# A nanobody at the helix and strand surface of a Microvirga DUF6894 protein

A lone phenylalanine sits on a strand of the target, a DUF6894 domain-containing protein from Microvirga. Its ring offers a nonpolar patch between acidic loops and a helical surface rich in polar side chains.

Target sequence: MPRFFFDTYDGDSLVTDDEGLELGDLEAAKIEAQTTLPHMARDKLPDADQRVFMVSVRDEAGQVVMRLALTMVVEYPSQTPK

Starting nanobody: QVQLVESGGRLVQTGGSLRLSCAASGDISSVRAMGWFRQAPGKEREFVAAIRLRDGSTYYADSVAGRFTISRDNAKNTVALQMNSLKPEDTAIYYCAAGGLLLYLGRSAYWGQGTQVTVSS

All the structures and binding outcomes described here come from computation, not from measurement. Residues are numbered sequentially along each chain, without an antibody numbering scheme.

The starting nanobody engages the site mostly through CDR3. Its Leu102 and Leu105 cover that phenylalanine, Phe6, while Leu101 meets the target's helix, Tyr104 meets an acidic loop, and residues 107 to 110 lie along the strand and helical surface. Arg32 of CDR1 forms a salt bridge with the target's Glu32. Each round mutates the current lead, initially this starting design.

## The helix at Glu32 and the patch around Phe6

Round 1, R52F/L101V, ranks far lower than the current lead. In the lead, Arg52 of CDR2 only grazes the target's Leu21, Glu22 and Leu23, while Leu101 rests against target Glu32 and hydrogen-bonds to it through the backbone. The variant has no reliable pose, so its contacts cannot be read. Losing a positive charge near an acidic loop could matter, as could valine's shorter reach.

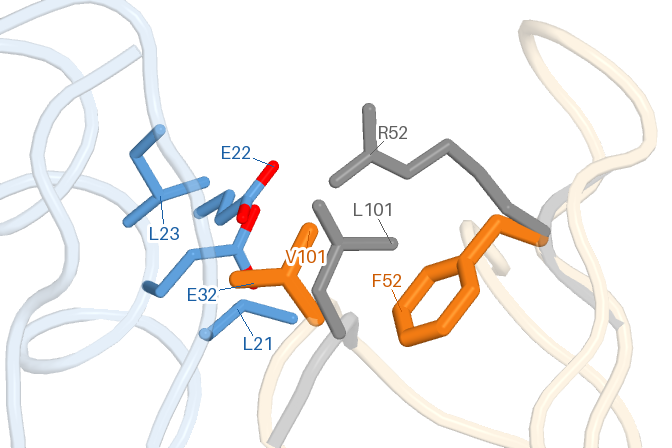
R52F/L101V laid onto the earlier pose near target Leu21, Glu22, Leu23 and Glu32, with old side chains gray, new ones orange and target residues blue. Dashes in these pictures mark polar contacts in a single prediction; the discussion ignores those that don't recur across predictions.

In round 2, G100W/L101F is much less likely to bind, by the model. Gly100 of CDR3 lies just within reach of the target's Glu32 and Thr35. Adjacent aromatic rings may crowd this helix, but no dependable complex emerges, and neither mutation can be blamed individually.

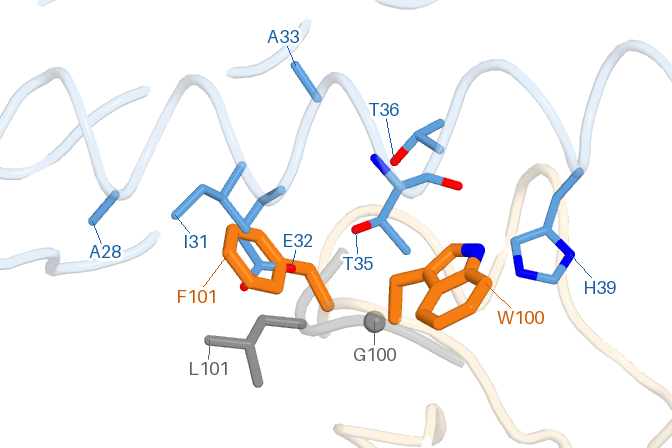
G100W/L101F overlaid on the earlier pose, beside target Glu32, Thr35 and Thr36.

G99S/L102F, in round 3, also ranks far lower. Gly99 has no lasting target contact, whereas Leu102 nestles among the target's Phe6, Leu21, Glu32 and Thr36. The variant's placement is uncertain. A rigid ring may fit that space poorly, or serine may restrict a bend that glycine allows in CDR3.

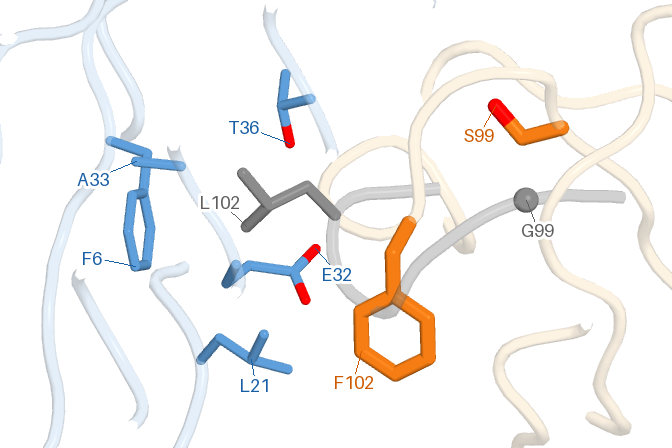
G99S/L102F with target Phe6, Leu21, Glu32 and Thr36.

Round 4 tests G100L alone, and the ranking falls steeply. The model no longer settles on a pose. Glycine's faint contacts with target Glu32 and Thr35 hardly explain so large a loss. More plausibly, the position needs glycine's small size or backbone freedom, which would also fit the tryptophan variant.

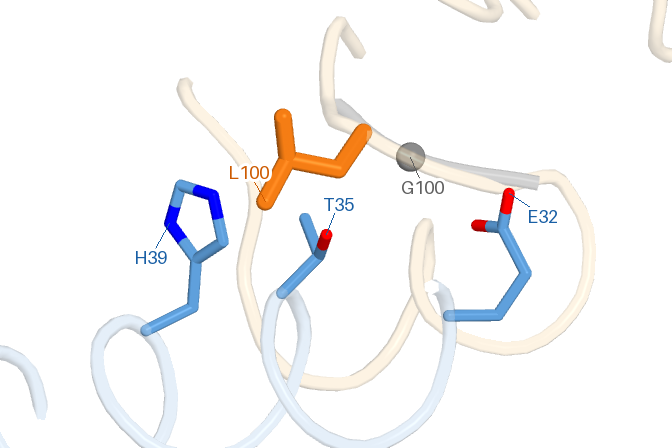
G100L placed on the earlier pose, near target Glu32, Thr35 and His39.

With Y104G in round 5, the model finds binding far less likely. The lead's Tyr104 hydrogen-bonds to target Asp17 and lies against Asp17, Glu19 and Leu21. Glycine removes both hydroxyl and ring, and no trustworthy pose remains. Tyrosine probably suits this loop because it can serve an acidic group and a nonpolar surface at once.

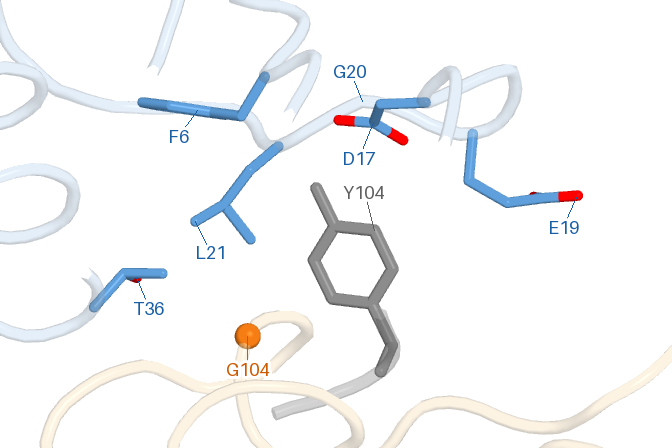
Y104G superimposed on the earlier pose, with target Asp17, Glu19 and Leu21.

Round 6 introduces L101H, which ranks far below the lead. Histidine could in principle keep leucine's backbone hydrogen bond to target Glu32, yet the complex becomes uncertain. The side chain evidently matters too, perhaps because a flat, polar ring cannot reproduce leucine's fit against the glutamate's carbon stem.

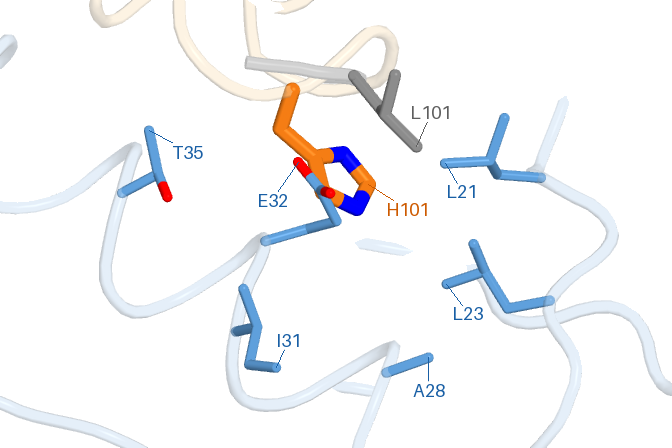
L101H laid onto the earlier pose, among target Leu21, Leu23, Ile31 and Glu32.

Y104R/L105V in round 7 is far less likely to bind, by the model. Arginine might seem a natural partner for the target's Asp17 and Glu19, but it lacks tyrosine's ring, and valine shortens a side chain that covers target Phe6 and Asp17. Without a clear pose, either change could be responsible.

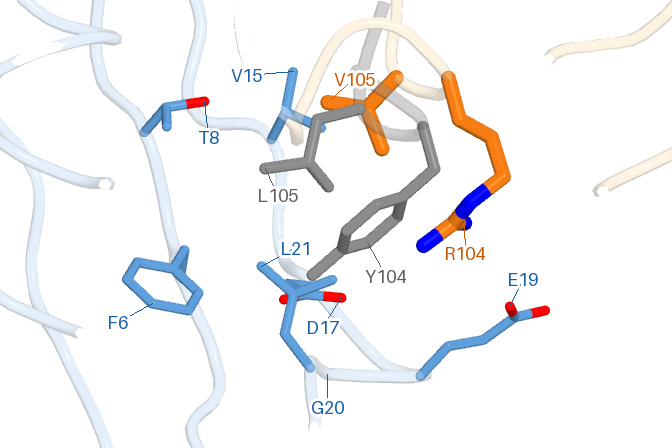
Y104R/L105V beside target Phe6, Asp17, Glu19 and Leu21.

## The flank at His39 and the core of CDR3

Round 8, S108L/Y110Q, ranks lower, though less sharply than the preceding variants. The lead's Ser108 sits against target Thr36 and His39, and its Tyr110 against His39 and Arg42. The variant cannot be placed reliably. Leucine may be too bulky so close to the helix, or glutamine may be a poor substitute for the ring.

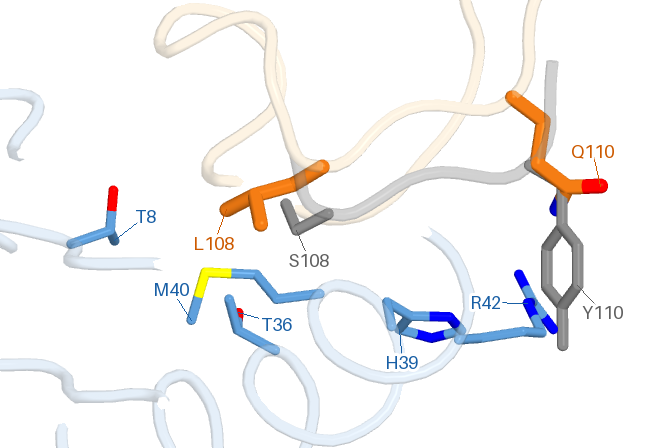
S108L/Y110Q with target Thr36, His39, Met40 and Arg42.

For L101F/L102N, round 9 returns a much lower ranking. Both leucines facing target Glu32 are replaced, and the pose is unresolved. Asparagine is close to leucine in size but polar, so burying it against the target's Phe6 and Leu21 would probably be costly. Together with round 3, this suggests that position 102 needs both the right shape and a nonpolar surface, although neither round isolates it.

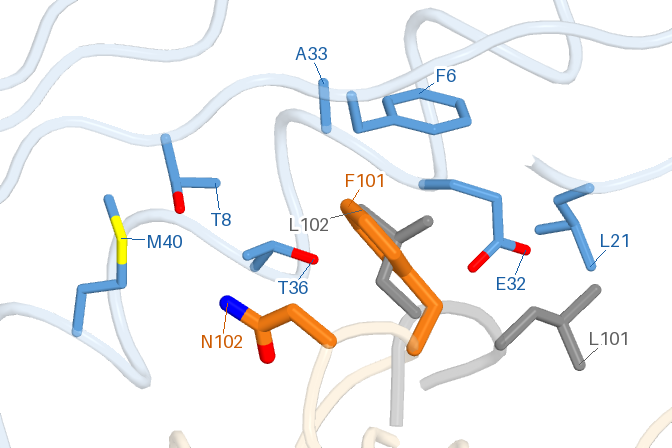
L101F/L102N near target Phe6, Leu21, Glu32 and Thr36.

L101D, the sole mutation of round 10, makes binding far less likely in the model. It puts a carboxylate where leucine lies against target Glu32, and no convincing pose results. Repulsion may contribute, but histidine also fares badly here, so the broader explanation is probably the loss of leucine's nonpolar fit.

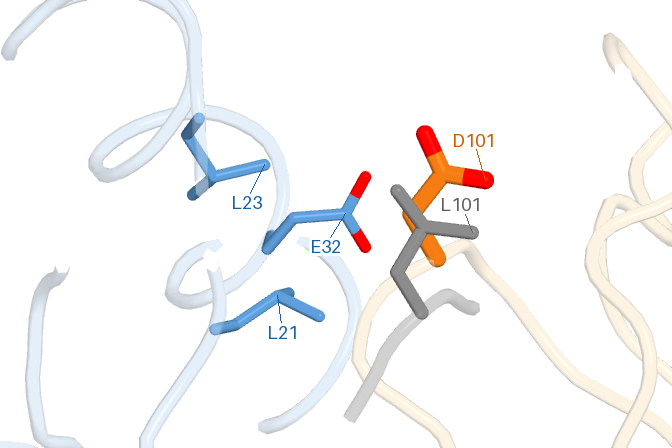
L101D overlaid on the earlier pose, with target Leu21, Leu23 and Glu32.

## The strand at Thr8 and the loop at Asp17

Round 11 combines Y104W/R107K and ranks far lower. The lead's Arg107 hydrogen-bonds to target Thr8, including its backbone, and to Ser13. It also forms a salt bridge with Asp10 and lies against Val15 and Met40. Lysine keeps the charge without the flat guanidinium group, while tryptophan enlarges the ring at 104 and drops the hydroxyl. Both changes look conservative, yet together they leave no reliable pose.

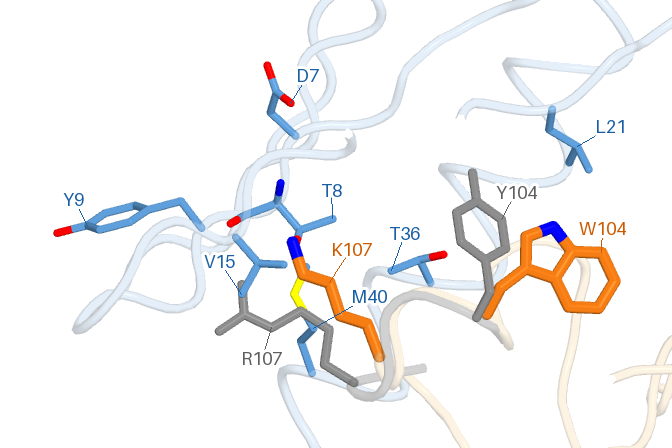
Y104W/R107K on the earlier pose, beside target Thr8, Val15, Leu21 and Met40.

By the model, L101Y/Y104G in round 12 is much less likely to bind. The contacts these positions make with target Glu32 and the Asp17 loop give way to an undefined complex. Y104G is already very damaging alone, so this shows only that tyrosine at 101 does not rescue it.

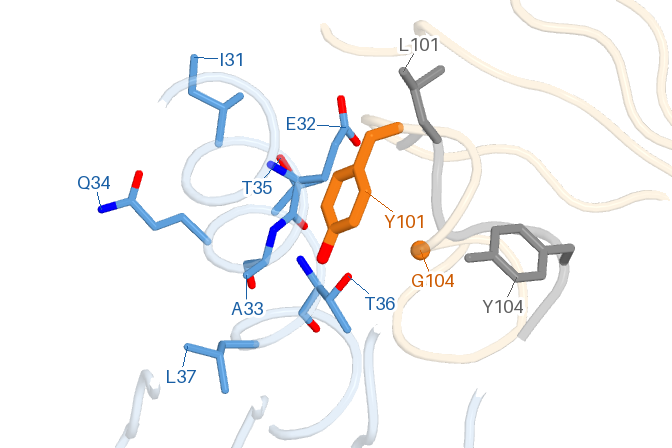
L101Y/Y104G laid onto the earlier pose, near target Ile31, Glu32, Thr35 and Thr36.

Round 13, Y104L/S108A, ranks lower than the lead. Here the new contacts can be read. Leu104 merely brushes target Leu21, without tyrosine's hold on Asp17 and Glu19, and Ala108 lightly touches target His39, Arg42 and Asp43.

The rest of the interface shifts as well. The nanobody's Arg52 gains a hydrogen bond to the backbone of Glu22, and its Ala109 reaches His39. Its Arg107 meets Thr36 but loses Val15 and the bond to Thr8's backbone, while its Tyr110 leaves Arg42. Given round 5, the missing tyrosine at 104 is the likelier cause of the decline.

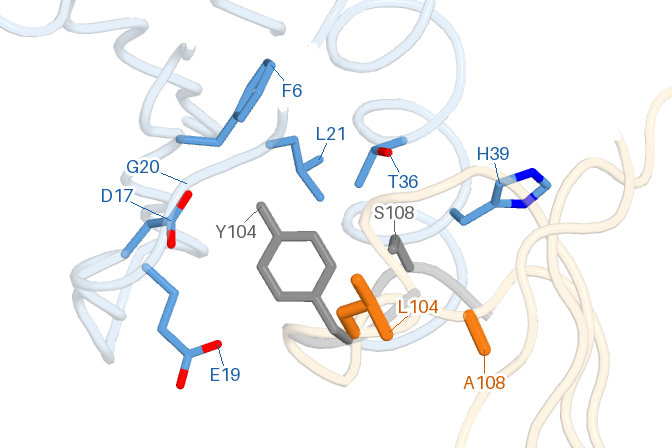
Y104L/S108A with target Asp17, Glu19, Leu21, Thr36 and His39.

## The polar contacts on either side of Phe6

R32K/L101V is less likely to bind in round 14, by the model. The nanobody's Arg32 pairs with target Glu32 and hydrogen-bonds to Thr35, a span that lysine's single amino group may struggle to cover. The pose is uncertain, however, and valine at 101 could account for the loss by itself.

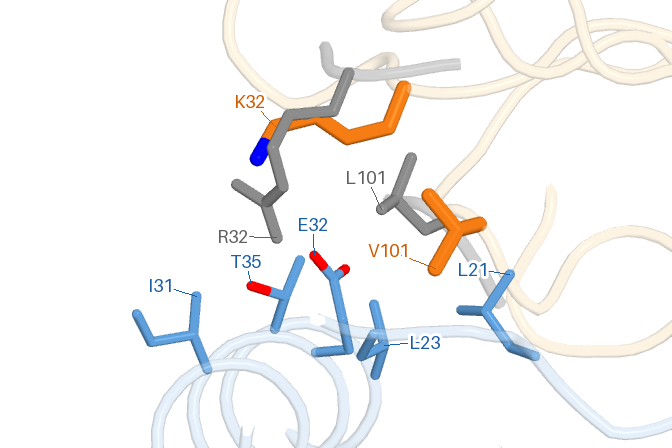
R32K/L101V near target Leu21, Ile31, Glu32 and Thr35.

Round 15 pairs Y104R/Y110S, and the design ranks lower. It gives up the nanobody's rings against the target's Asp17 loop and against His39 and Arg42, with no dependable pose to show what replaces them. As in round 7, a positive charge at 104 is not enough to lift the design, though the accompanying mutation again clouds the comparison.

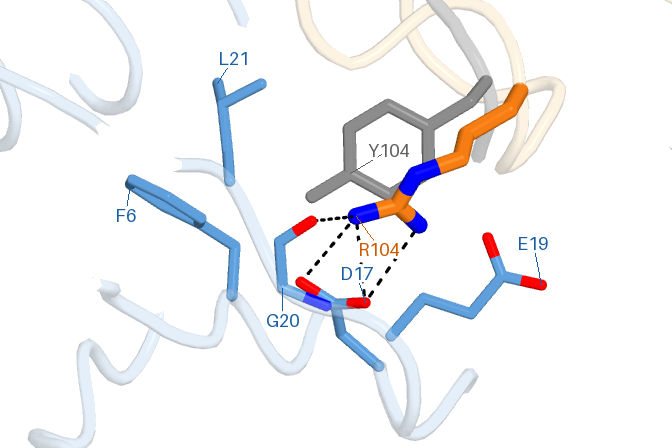
Y104R beside target Phe6, Asp17, Glu19 and Leu21.

R107Y, in round 16, ranks far higher and becomes the current lead. Tyr107 keeps a hydrogen bond to target Thr8 and settles against Thr8, Thr36 and Met40. Arginine's salt bridge to Asp10 disappears, along with its contacts to Ser13, Val15 and the Thr8 backbone. A ring filling the space between strand and helix appears to be worth more than that exposed polar network.

Other nanobody residues adjust. Ser108 leaves target Thr36 and gains a backbone hydrogen bond with Arg42, Ala109 meets His39, and Tyr110 loses Arg42. Arg52 now hydrogen-bonds to the backbone of target Glu22. These shifts may share in the gain, but all follow from one mutation.

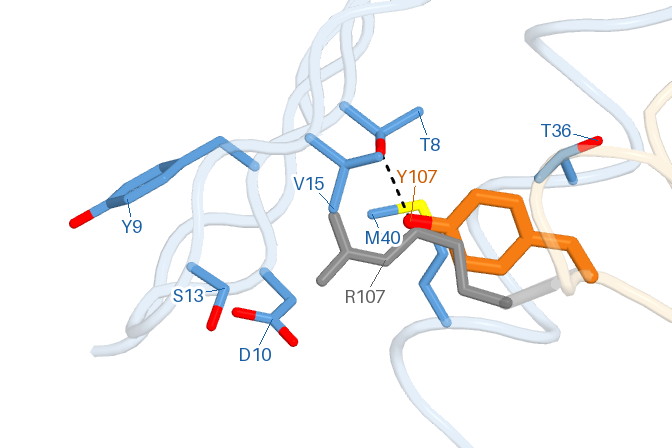
R107Y among target Thr8, Asp10, Ser13, Val15, Thr36 and Met40.

## The edges at Arg42 and Glu19

Round 17 adds L105I/S108V to the lead carrying Tyr107, and it ranks far lower. In that lead, Leu105 covers target Phe6 and Asp17, and Ser108 makes the backbone bond with Arg42. Both replacements branch next to the main chain, which may disturb the loop's shape or its close packing. The pose is unresolved, and their effects cannot be separated.

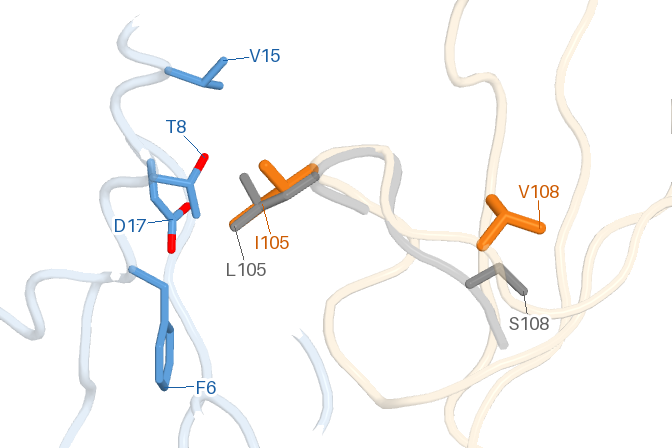
L105I/S108V with target Phe6, Thr8, Val15 and Asp17.

Y59K/S108A in round 18 is more likely to bind, by the model, and both mutations are kept. In CDR2, Tyr59 lies against target Leu21. Lys59 instead lies along Glu19, forms a salt bridge with it and hydrogen-bonds to the backbone of Gly20, although it also comes close to the like charge of target Arg3. Ala108 preserves the backbone bond with Arg42, which needs no serine hydroxyl. The lysine's new contacts offer a plausible explanation, but it is not tested alone.

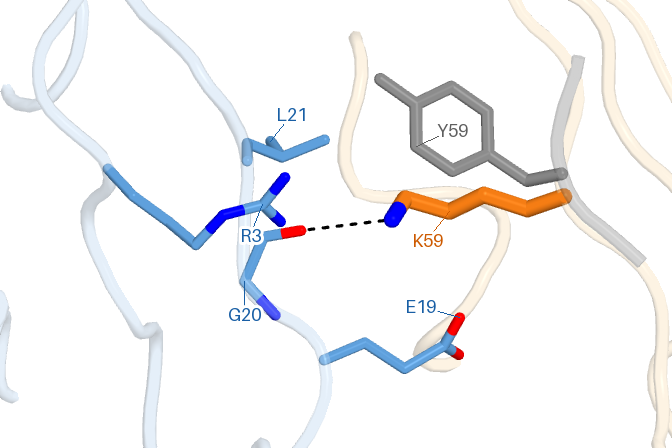
Y59K near target Arg3, Glu19, Gly20 and Leu21.

## The interface as a whole

The best design carries Y59K/R107Y/S108A. It ranks far higher than the start, and its interface is predicted with confidence.

Final nanobody: QVQLVESGGRLVQTGGSLRLSCAASGDISSVRAMGWFRQAPGKEREFVAAIRLRDGSTKYADSVAGRFTISRDNAKNTVALQMNSLKPEDTAIYYCAAGGLLLYLGYAAYWGQGTQVTVSS

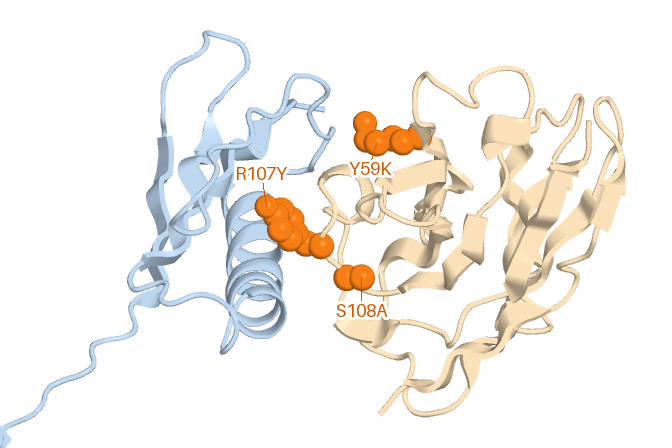
The final complex, with the target pale blue, the nanobody pale orange and the side chains that differ from the start as orange spheres.

The predictions favor a nonpolar CDR3 core, with Leu101 against the target's Leu21 and Glu32, and Leu102 and Leu105 over Phe6. Tyrosines flank it, Tyr104 at the target's Asp17 loop and Tyr107 between Thr8, Thr36 and Met40, each combining ring packing with a hydrogen bond. Single mutations support the choices at 101, 104 and 107, while the evidence at 102 and 105 comes only from pairs.

Around this core, the model favors positive side chains facing the target's acidic surface: Arg32 at Glu32 and Thr35, Lys59 at Glu19, and Arg52 at the Glu22 backbone. Small residues appear to suit positions 108 and 109, whose backbones hydrogen-bond with target Arg42.

The predictions argue against bulk at Gly100, polar or acidic replacements for Leu101, and loss of Tyr104. With less certainty, they also disfavor reshaping Leu102 or Leu105 and placing a larger, branched side chain at 108.